# Mutating a minibinder against L-dopachrome isomerase

The target is L-dopachrome isomerase from Gammaproteobacteria.

Target sequence: MPYLKIDTNVSLSYDQKEELMIACSQLLSQLLQKPENYVMISVRAGAHMLFGGTTDPCAYLEFKSLGLPESSTPVFSEAVTKLLAKHTEIDKSRIYTEFSAPERHMWGWNGGTF

Starting binder sequence: SNEQDEAAKQLVKSLAVMVKNAGPEDVEDVFDILKVALKQATKEGQKQAAADILKLMAELLKK

In silico complex, binder last:
Amino acid sequence: MPYLKIDTNVSLSYDQKEELMIACSQLLSQLLQKPENYVMISVRAGAHMLFGGTTDPCAYLEFKSLGLPESSTPVFSEAVTKLLAKHTEIDKSRIYTEFSAPERHMWGWNGGTF
Amino acid sequence: SNEQDEAAKQLVKSLAVMVKNAGPEDVEDVFDILKVALKQATKEGQKQAAADILKLMAELLKK
Repeated sequence: MPYLKIDTNVSLSYDQKEELMIACSQLLSQLLQKPENYVMISVRAGAHMLFGGTTDPCAYLEFKSLGLPESSTPVFSEAVTKLLAKHTEIDKSRIYTEFSAPERHMWGWNGGTF
Repeated sequence: SNEQDEAAKQLVKSLAVMVKNAGPEDVEDVFDILKVALKQATKEGQKQAAADILKLMAELLKK
């Protein structure tokens, strides 16, 4: 069950958010080889954020999936960071991504767990 | 390990699709992703995955 949450202080238009979310959903489905209908994307733009003592453009990403392969996270990081930088003016050095692979019983869906 | 081998195979498959779908405007970005993948595969001793990634790099540069 892939989930990507994007928090950024960059302001994005409605269309920019839509385009970014669609691109991220397709990317996660491809990277994880999971059906896109299981992918969830959340974009929270225009937030109040400070990183390295400055409010310059930055982002914090949470990349979660059941069975996320830890050996592949450097590749996932490069892919999502490039995609975000392409859709925004955020420098790659100001983007953090946290990866996690929850235990199946800790991930609820449809009123149950996996 | 078997889990590392399976993860490497899945990653190569995903990268192959990415290369197939790449247009000329994507070559630089996809190549950078492949470089990270090659470094990781080499670090973990995944020789077949590394060889497959090198092949994908060559295919990408023909676009």

Every structure and every effect on binding described here comes from a model's prediction, and none is measured.

## Round 1: lysine 13 to glycine, valine 17 to arginine, glutamate 44 to alanine

Note on these three mutations: predicted binding goes down sharply. In the starting binder, Lys13 grazes target Gln33, Glu44 grazes target Ser71, and Val17 has no lasting contact. The variant cannot be placed reliably on the target. Glycine may loosen the first helix, or arginine may crowd the interface, but the effects cannot be separated. The starting design remains the incumbent.

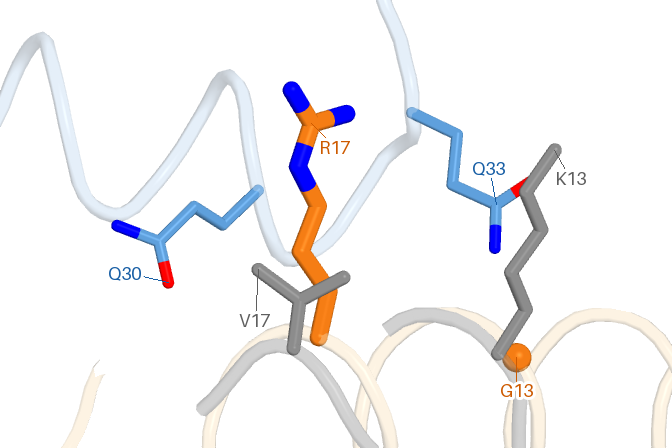
Valine 17 to arginine and lysine 13 to glycine, with old side chains in gray, new ones in orange, and target Gln30 and Gln33 in blue. Here and below, any dashes link polar atoms that lie close in one sampled model; only those that persist from model to model count as bonds in the text.

## Round 2: serine 14 to asparagine

Given asparagine at position 14, the model expects greatly diminished binding. Binder Ser14, on the first helix, hydrogen bonds to the backbone of target Gln30 and Leu31 and rests against Leu31 and Gln33. With asparagine, no dependable binding arrangement emerges. Its amide can also form hydrogen bonds, so the likelier problem is extra bulk so near the target backbone.

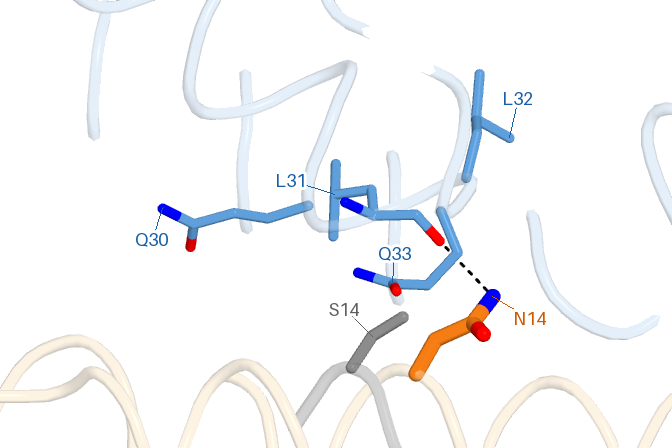
Serine 14 to asparagine, beside target Gln30, Leu31, Leu32 and Gln33.

## Round 3: alanine 7 to threonine, lysine 13 to tryptophan, methionine 18 to threonine

Entry for these first-helix mutations: relative to the incumbent, modelled binding deteriorates severely. The original contacts are all light: binder Ala7 with target Pro69, Ser71 and Ser72, Lys13 with target Gln33, and Met18 with target Leu27, Gln30 and Leu31. The variant's placement is uncertain. Two branched threonines could weaken the helix, and tryptophan may be hard to accommodate.

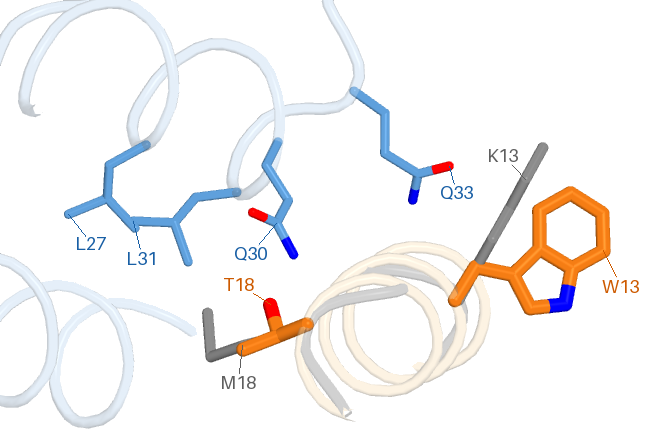
Methionine 18 to threonine and lysine 13 to tryptophan, overlaid on the earlier pose near target Leu27, Gln30, Leu31 and Gln33.

## Round 4: glutamine 10 to asparagine, isoleucine 33 to glutamine, valine 36 to leucine

Flag on this trio: a large predicted affinity loss. On the binder's second helix, Ile33 lies against target Glu78 and Ala79, and Val36 against target Pro74, Val75 and Glu78. Binder Gln10 only brushes target Gln33. The model finds no convincing complex, perhaps because a compact nonpolar patch changes in both polarity and shape.

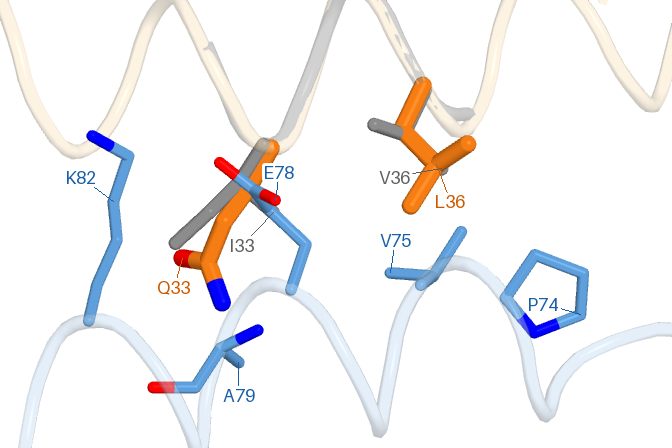
Valine 36 to leucine and isoleucine 33 to glutamine, overlaid on the earlier pose near target Pro74, Val75, Glu78 and Ala79.

## Round 5: glutamine 40 to serine

The mutation reported here is serine at position 40, and predicted binding worsens greatly. Binder Gln40 reaches from the second helix to hydrogen bond with the backbone of target Ser71 and lean on Pro74. Serine is probably too short to do the same, though the variant docks too uncertainly to show its contacts.

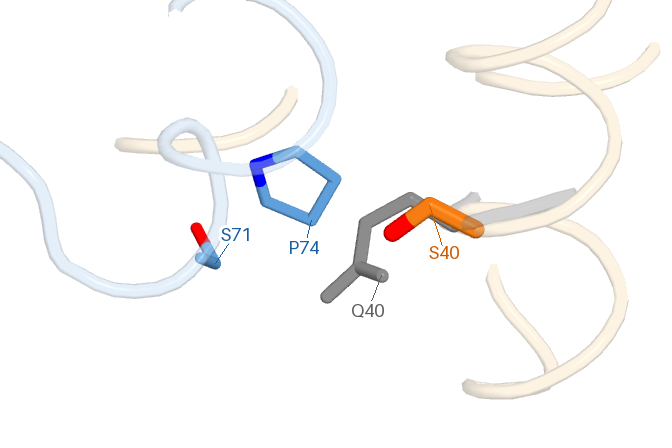
Glutamine 40 to serine, with target Ser71 and Pro74.

## Round 6: glutamine 10 to leucine, alanine 37 to methionine, glutamine 40 to isoleucine

Note on these hydrophobic replacements: computed binding goes down steeply, leaving no trustworthy pose. Isoleucine cannot supply the hydrogen bond from binder Gln40 to target Ser71. Binder Ala37 already skims target Val75, so methionine may lack room there. Either could contribute, as could the change at position 10.

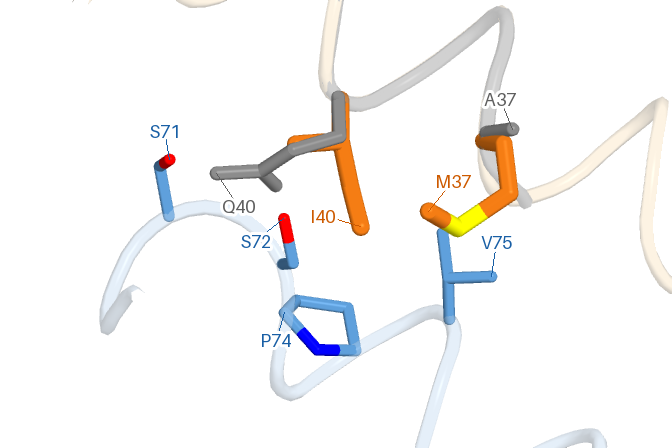
Glutamine 40 to isoleucine and alanine 37 to methionine, overlaid on the earlier pose near target Ser71, Ser72, Pro74 and Val75.

## Round 7: alanine 7 to arginine, leucine 11 to tyrosine, aspartate 26 to glutamine

Given these mutations, the model expects much weaker binding and cannot settle on a complex. Binder Leu11 sits against target Ser72 and Val75, Ala7 lightly touches the nearby surface, and Asp26 has no regular partner. Two larger side chains on successive helical turns may hold the binder away. The starting design is still the incumbent.

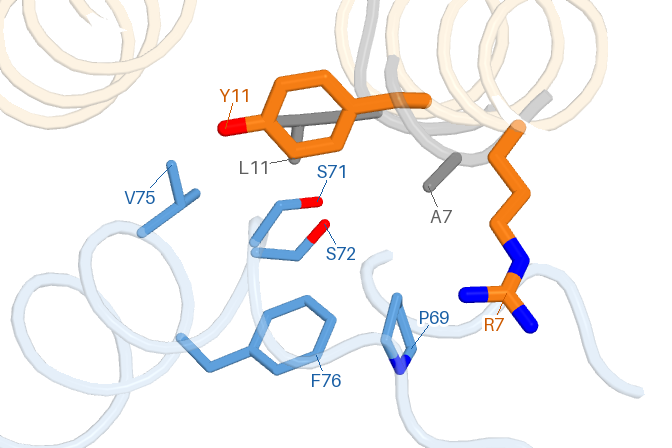
Leucine 11 to tyrosine and alanine 7 to arginine, near target Pro69, Ser72, Val75 and Phe76.

## Round 8: serine 14 to glycine

Entry for glycine at position 14: relative to the incumbent, predicted binding improves greatly. The serine's hydrogen bonds to the target backbone disappear, and Gly14 only brushes target Gln30 and Gln33. Elsewhere, however, binder Val17 now packs against target Gln30, and binder Ala37 against target Val75.

Together with the asparagine result, this suggests that space matters more here than hydrogen bonding. Glycine usually costs helix stability, but removing the side chain may let both helices sit closer to the target. This variant becomes the incumbent.

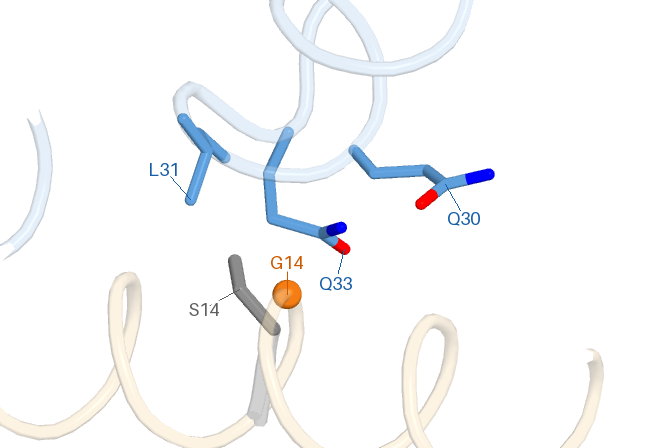
Serine 14 to glycine, facing target Gln30, Leu31 and Gln33.

## Round 9: lysine 13 to arginine, methionine 18 to histidine, glutamine 40 to glutamate

Flag on this set: a predicted affinity loss. Binder Arg13 keeps lysine's contact with target Gln33. His18 trades methionine's packing against target Leu31 for contact with Leu27 and a hydrogen bond to Gln30. Glu40 still meets target Pro74 but loses the bond to Ser71, plausibly because a carboxylate cannot donate a hydrogen as glutamine's amide does. The lost contacts may outweigh the new ones, and the set is dropped.

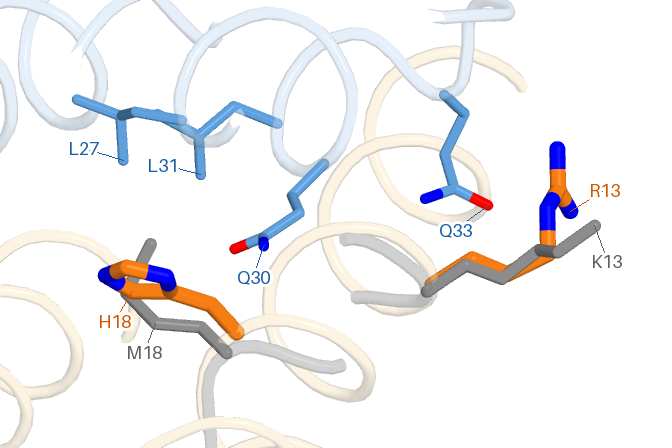
Methionine 18 to histidine and lysine 13 to arginine, with target Leu27, Gln30, Leu31 and Gln33.

## Round 10: isoleucine 33 to tyrosine

This round concerns tyrosine at position 33, and modelled binding worsens drastically. In the incumbent, binder Ile33 rests on target Ala79. The tyrosine variant has no reliable placement, suggesting that a large ring with a polar tip fits poorly against this target helix.

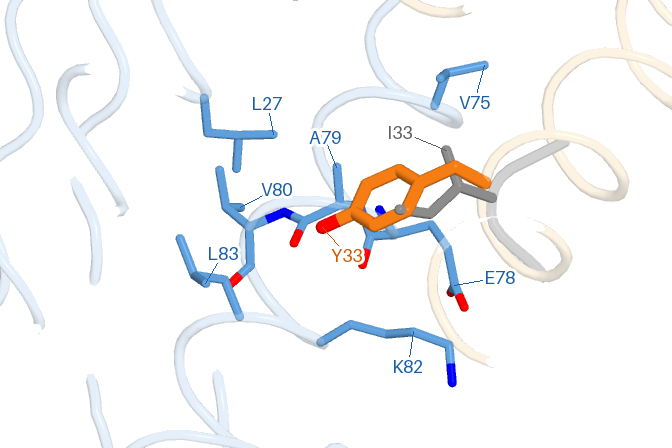
Isoleucine 33 to tyrosine, overlaid on the earlier pose among target Leu27, Val75, Glu78, Ala79 and Lys82.

## Round 11: glutamine 4 to methionine

Note on methionine at position 4: predicted binding goes down by a wide margin. Neither side chain, near the start of the binder's first helix, touches the target consistently. The contacts do not explain this loss, and Gln4 stays.

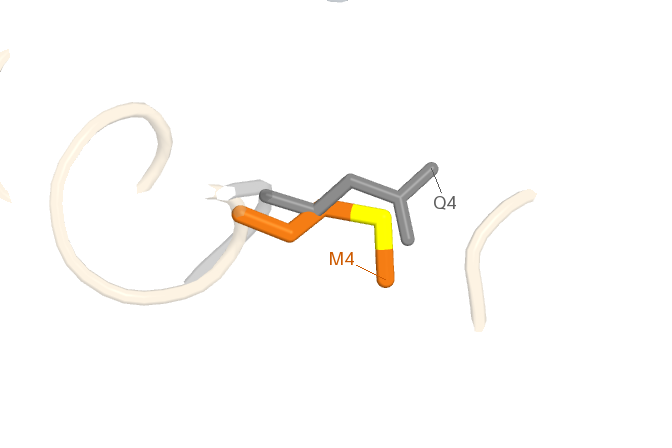
Glutamine 4 to methionine, with no target residue close enough to draw.

## Round 12: methionine 18 to leucine

Given leucine at position 18, the model expects essentially unaltered binding. Binder Met18 packs against target Leu31, while Leu18 also reaches Leu27 and Gln30. Leucine appears to suit this largely nonpolar patch, but its wider contact brings no clear gain. The incumbent keeps methionine.

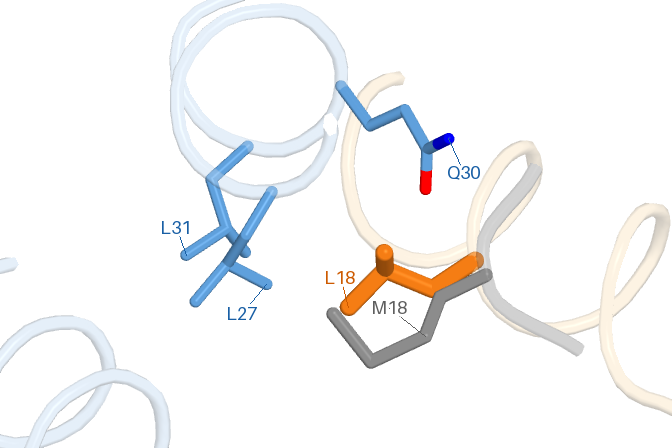
Methionine 18 to leucine, against target Leu27, Gln30 and Leu31.

## Round 13: proline 24 to lysine

Entry for lysine at position 24: relative to the incumbent, computed binding persists almost unchanged. This site lies at the start of the binder's second helix, where neither residue engages the target. The mutation is not carried forward.

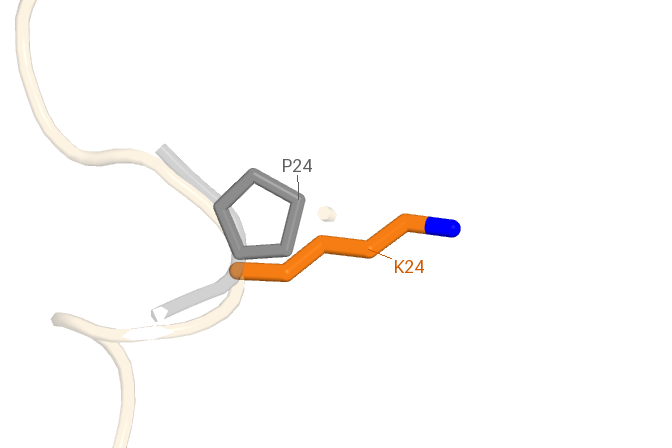
Proline 24 to lysine, with no target residue within drawing range.

## Round 14: glycine 23 to lysine

Flag on lysine at position 23: little or no predicted effect on affinity. The site is in the loop between the binder's first two helices and has no stable target contact before or after. The loop seems to tolerate a side chain, but the incumbent stands.

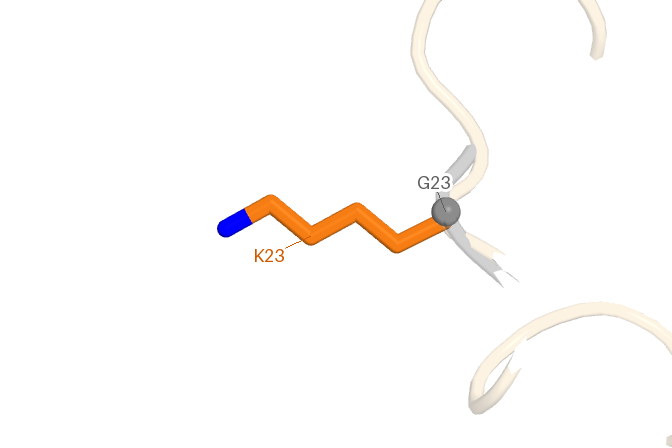
Glycine 23 to lysine, with no target residue near enough to show.

## Round 15: leucine 11 to phenylalanine

The mutation reported here is phenylalanine at position 11, and predicted binding worsens sharply. Binder Leu11 fits against target Ser72 and Val75, whereas the variant cannot be positioned with confidence. This echoes the tyrosine in round 7, now without a hydroxyl or accompanying mutations, so the ring's size and shape are the likely trouble.

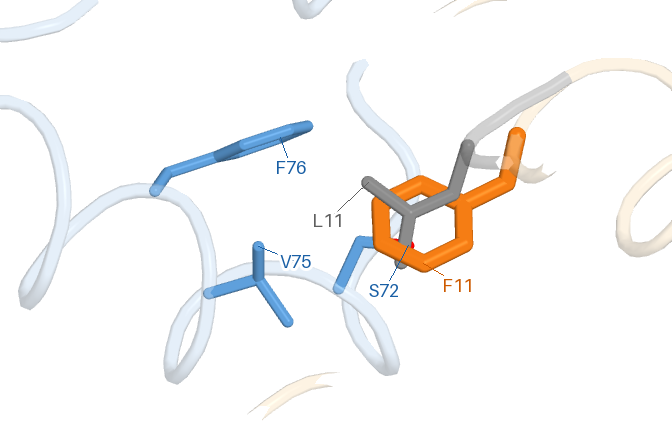
Leucine 11 to phenylalanine, beside target Ser72, Val75 and Phe76.

## Round 16: valine 17 to leucine, aspartate 29 to glutamate, glutamine 40 to methionine

Note on this combination: modelled binding goes down. Binder Asp29 forms salt bridges with target Lys82 and Lys86, but the longer Glu29 bridges only to Lys86, while still touching Lys82. Met40 gives up the hydrogen bond to target Ser71 and the packing against Pro74. Leu17 preserves contact with target Gln30, and binder Met18 gains a backbone hydrogen bond to that residue. The gain apparently fails to offset the losses, and the incumbent stays.

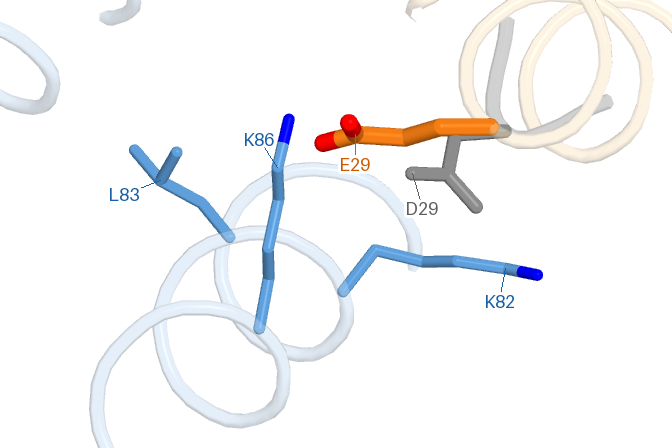
Aspartate 29 to glutamate, with target Lys82, Leu83 and Lys86.

## Round 17: valine 17 to threonine, methionine 18 to leucine, glutamate 44 to aspartate

Given these three mutations, the model expects improved binding. Binder Thr17, shaped like valine but bearing a hydroxyl, keeps the packing against target Gln30 and adds a hydrogen bond to Gln33. Leu18 again spans target Leu27, Gln30 and Leu31, and Asp44, like glutamate, only grazes target Ser71. Meanwhile, binder Gln40 loses its hold on target Ser71 and Pro74.

Because Leu18 alone is neutral, Thr17 is a plausible contributor, but its effect is not isolated. All three mutations enter the incumbent.

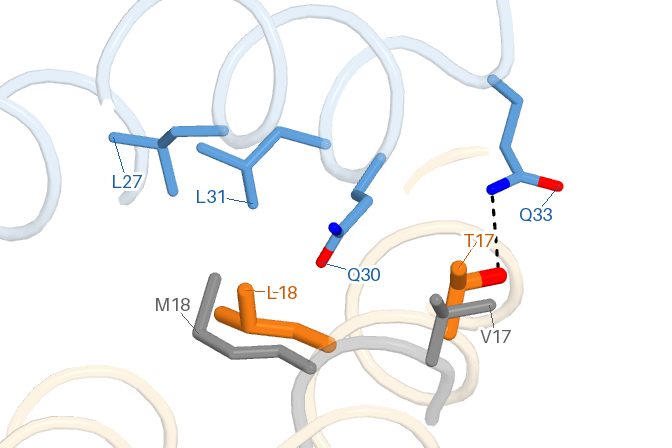
Methionine 18 to leucine and valine 17 to threonine, with target Leu27, Gln30, Leu31 and Gln33.

## Round 18: threonine 42 to lysine, lysine 47 to proline, leucine 60 to valine

Entry for this trio: relative to the incumbent, predicted binding holds about level. Position 42 is on the binder's second helix and positions 47 and 60 are on its third, all without steady target contact in either design. Proline may be tolerated because it falls near the start of its helix. None of the mutations is kept.

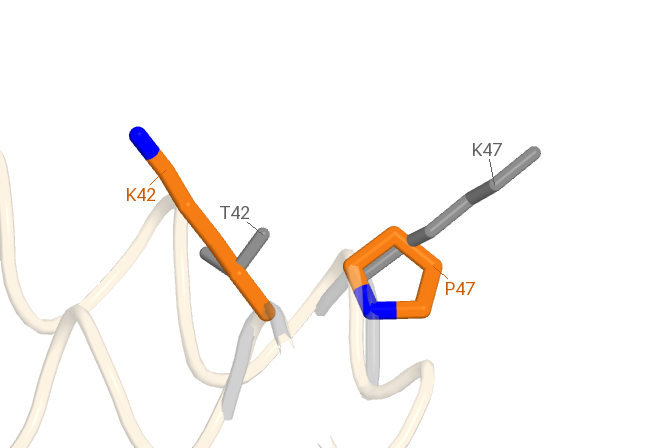
Threonine 42 to lysine and lysine 47 to proline, with no target residue close enough to appear.

## The final design and what the target wants

The best design is the round 17 variant, carrying serine 14 to glycine, valine 17 to threonine, methionine 18 to leucine and glutamate 44 to aspartate. Its predicted binding is far better than the starting design's, and its interface is modelled with confidence.

Final binder sequence: SNEQDEAAKQLVKGLATLVKNAGPEDVEDVFDILKVALKQATKDGQKQAAADILKLMAELLKK

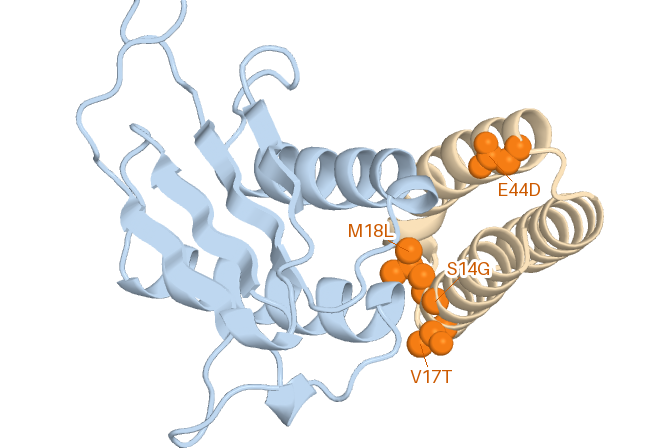
The whole final complex, with the target in pale blue, the binder in pale orange, and side chains that differ from the start as orange spheres.

Along the binder's first helix, the predictions favor a close fit to the target stretch from Leu27 to Gln33. That means glycine at position 14, even at the cost of hydrogen bonds. Around it, the favored design has Lys13 against target Gln33, a small hydrogen-bonding residue at 17, and a nonpolar one at 18. Binder Ala7 meets target Pro69, and position 11 prefers leucine against target Ser72 and Val75.

On the second helix, the predictions favor the compact nonpolar Ile33, Val36 and Ala37 over target Pro74, Val75, Glu78 and Ala79. Acidic residues complete the site: binder Asp29 pairs with target Lys82 and Lys86, and Asp32 with Lys82, despite the nearby like charge of target Glu78.

The changes to avoid are a larger residue at 14 and aromatic rings at 11 or 33. Binder Gln40 is best kept, since every variant replacing it fares worse, although its contacts fade in the final design. Positions away from the interface mostly tolerate mutation without predicted benefit, but the loss at Gln4 shows that they are not always safe to change.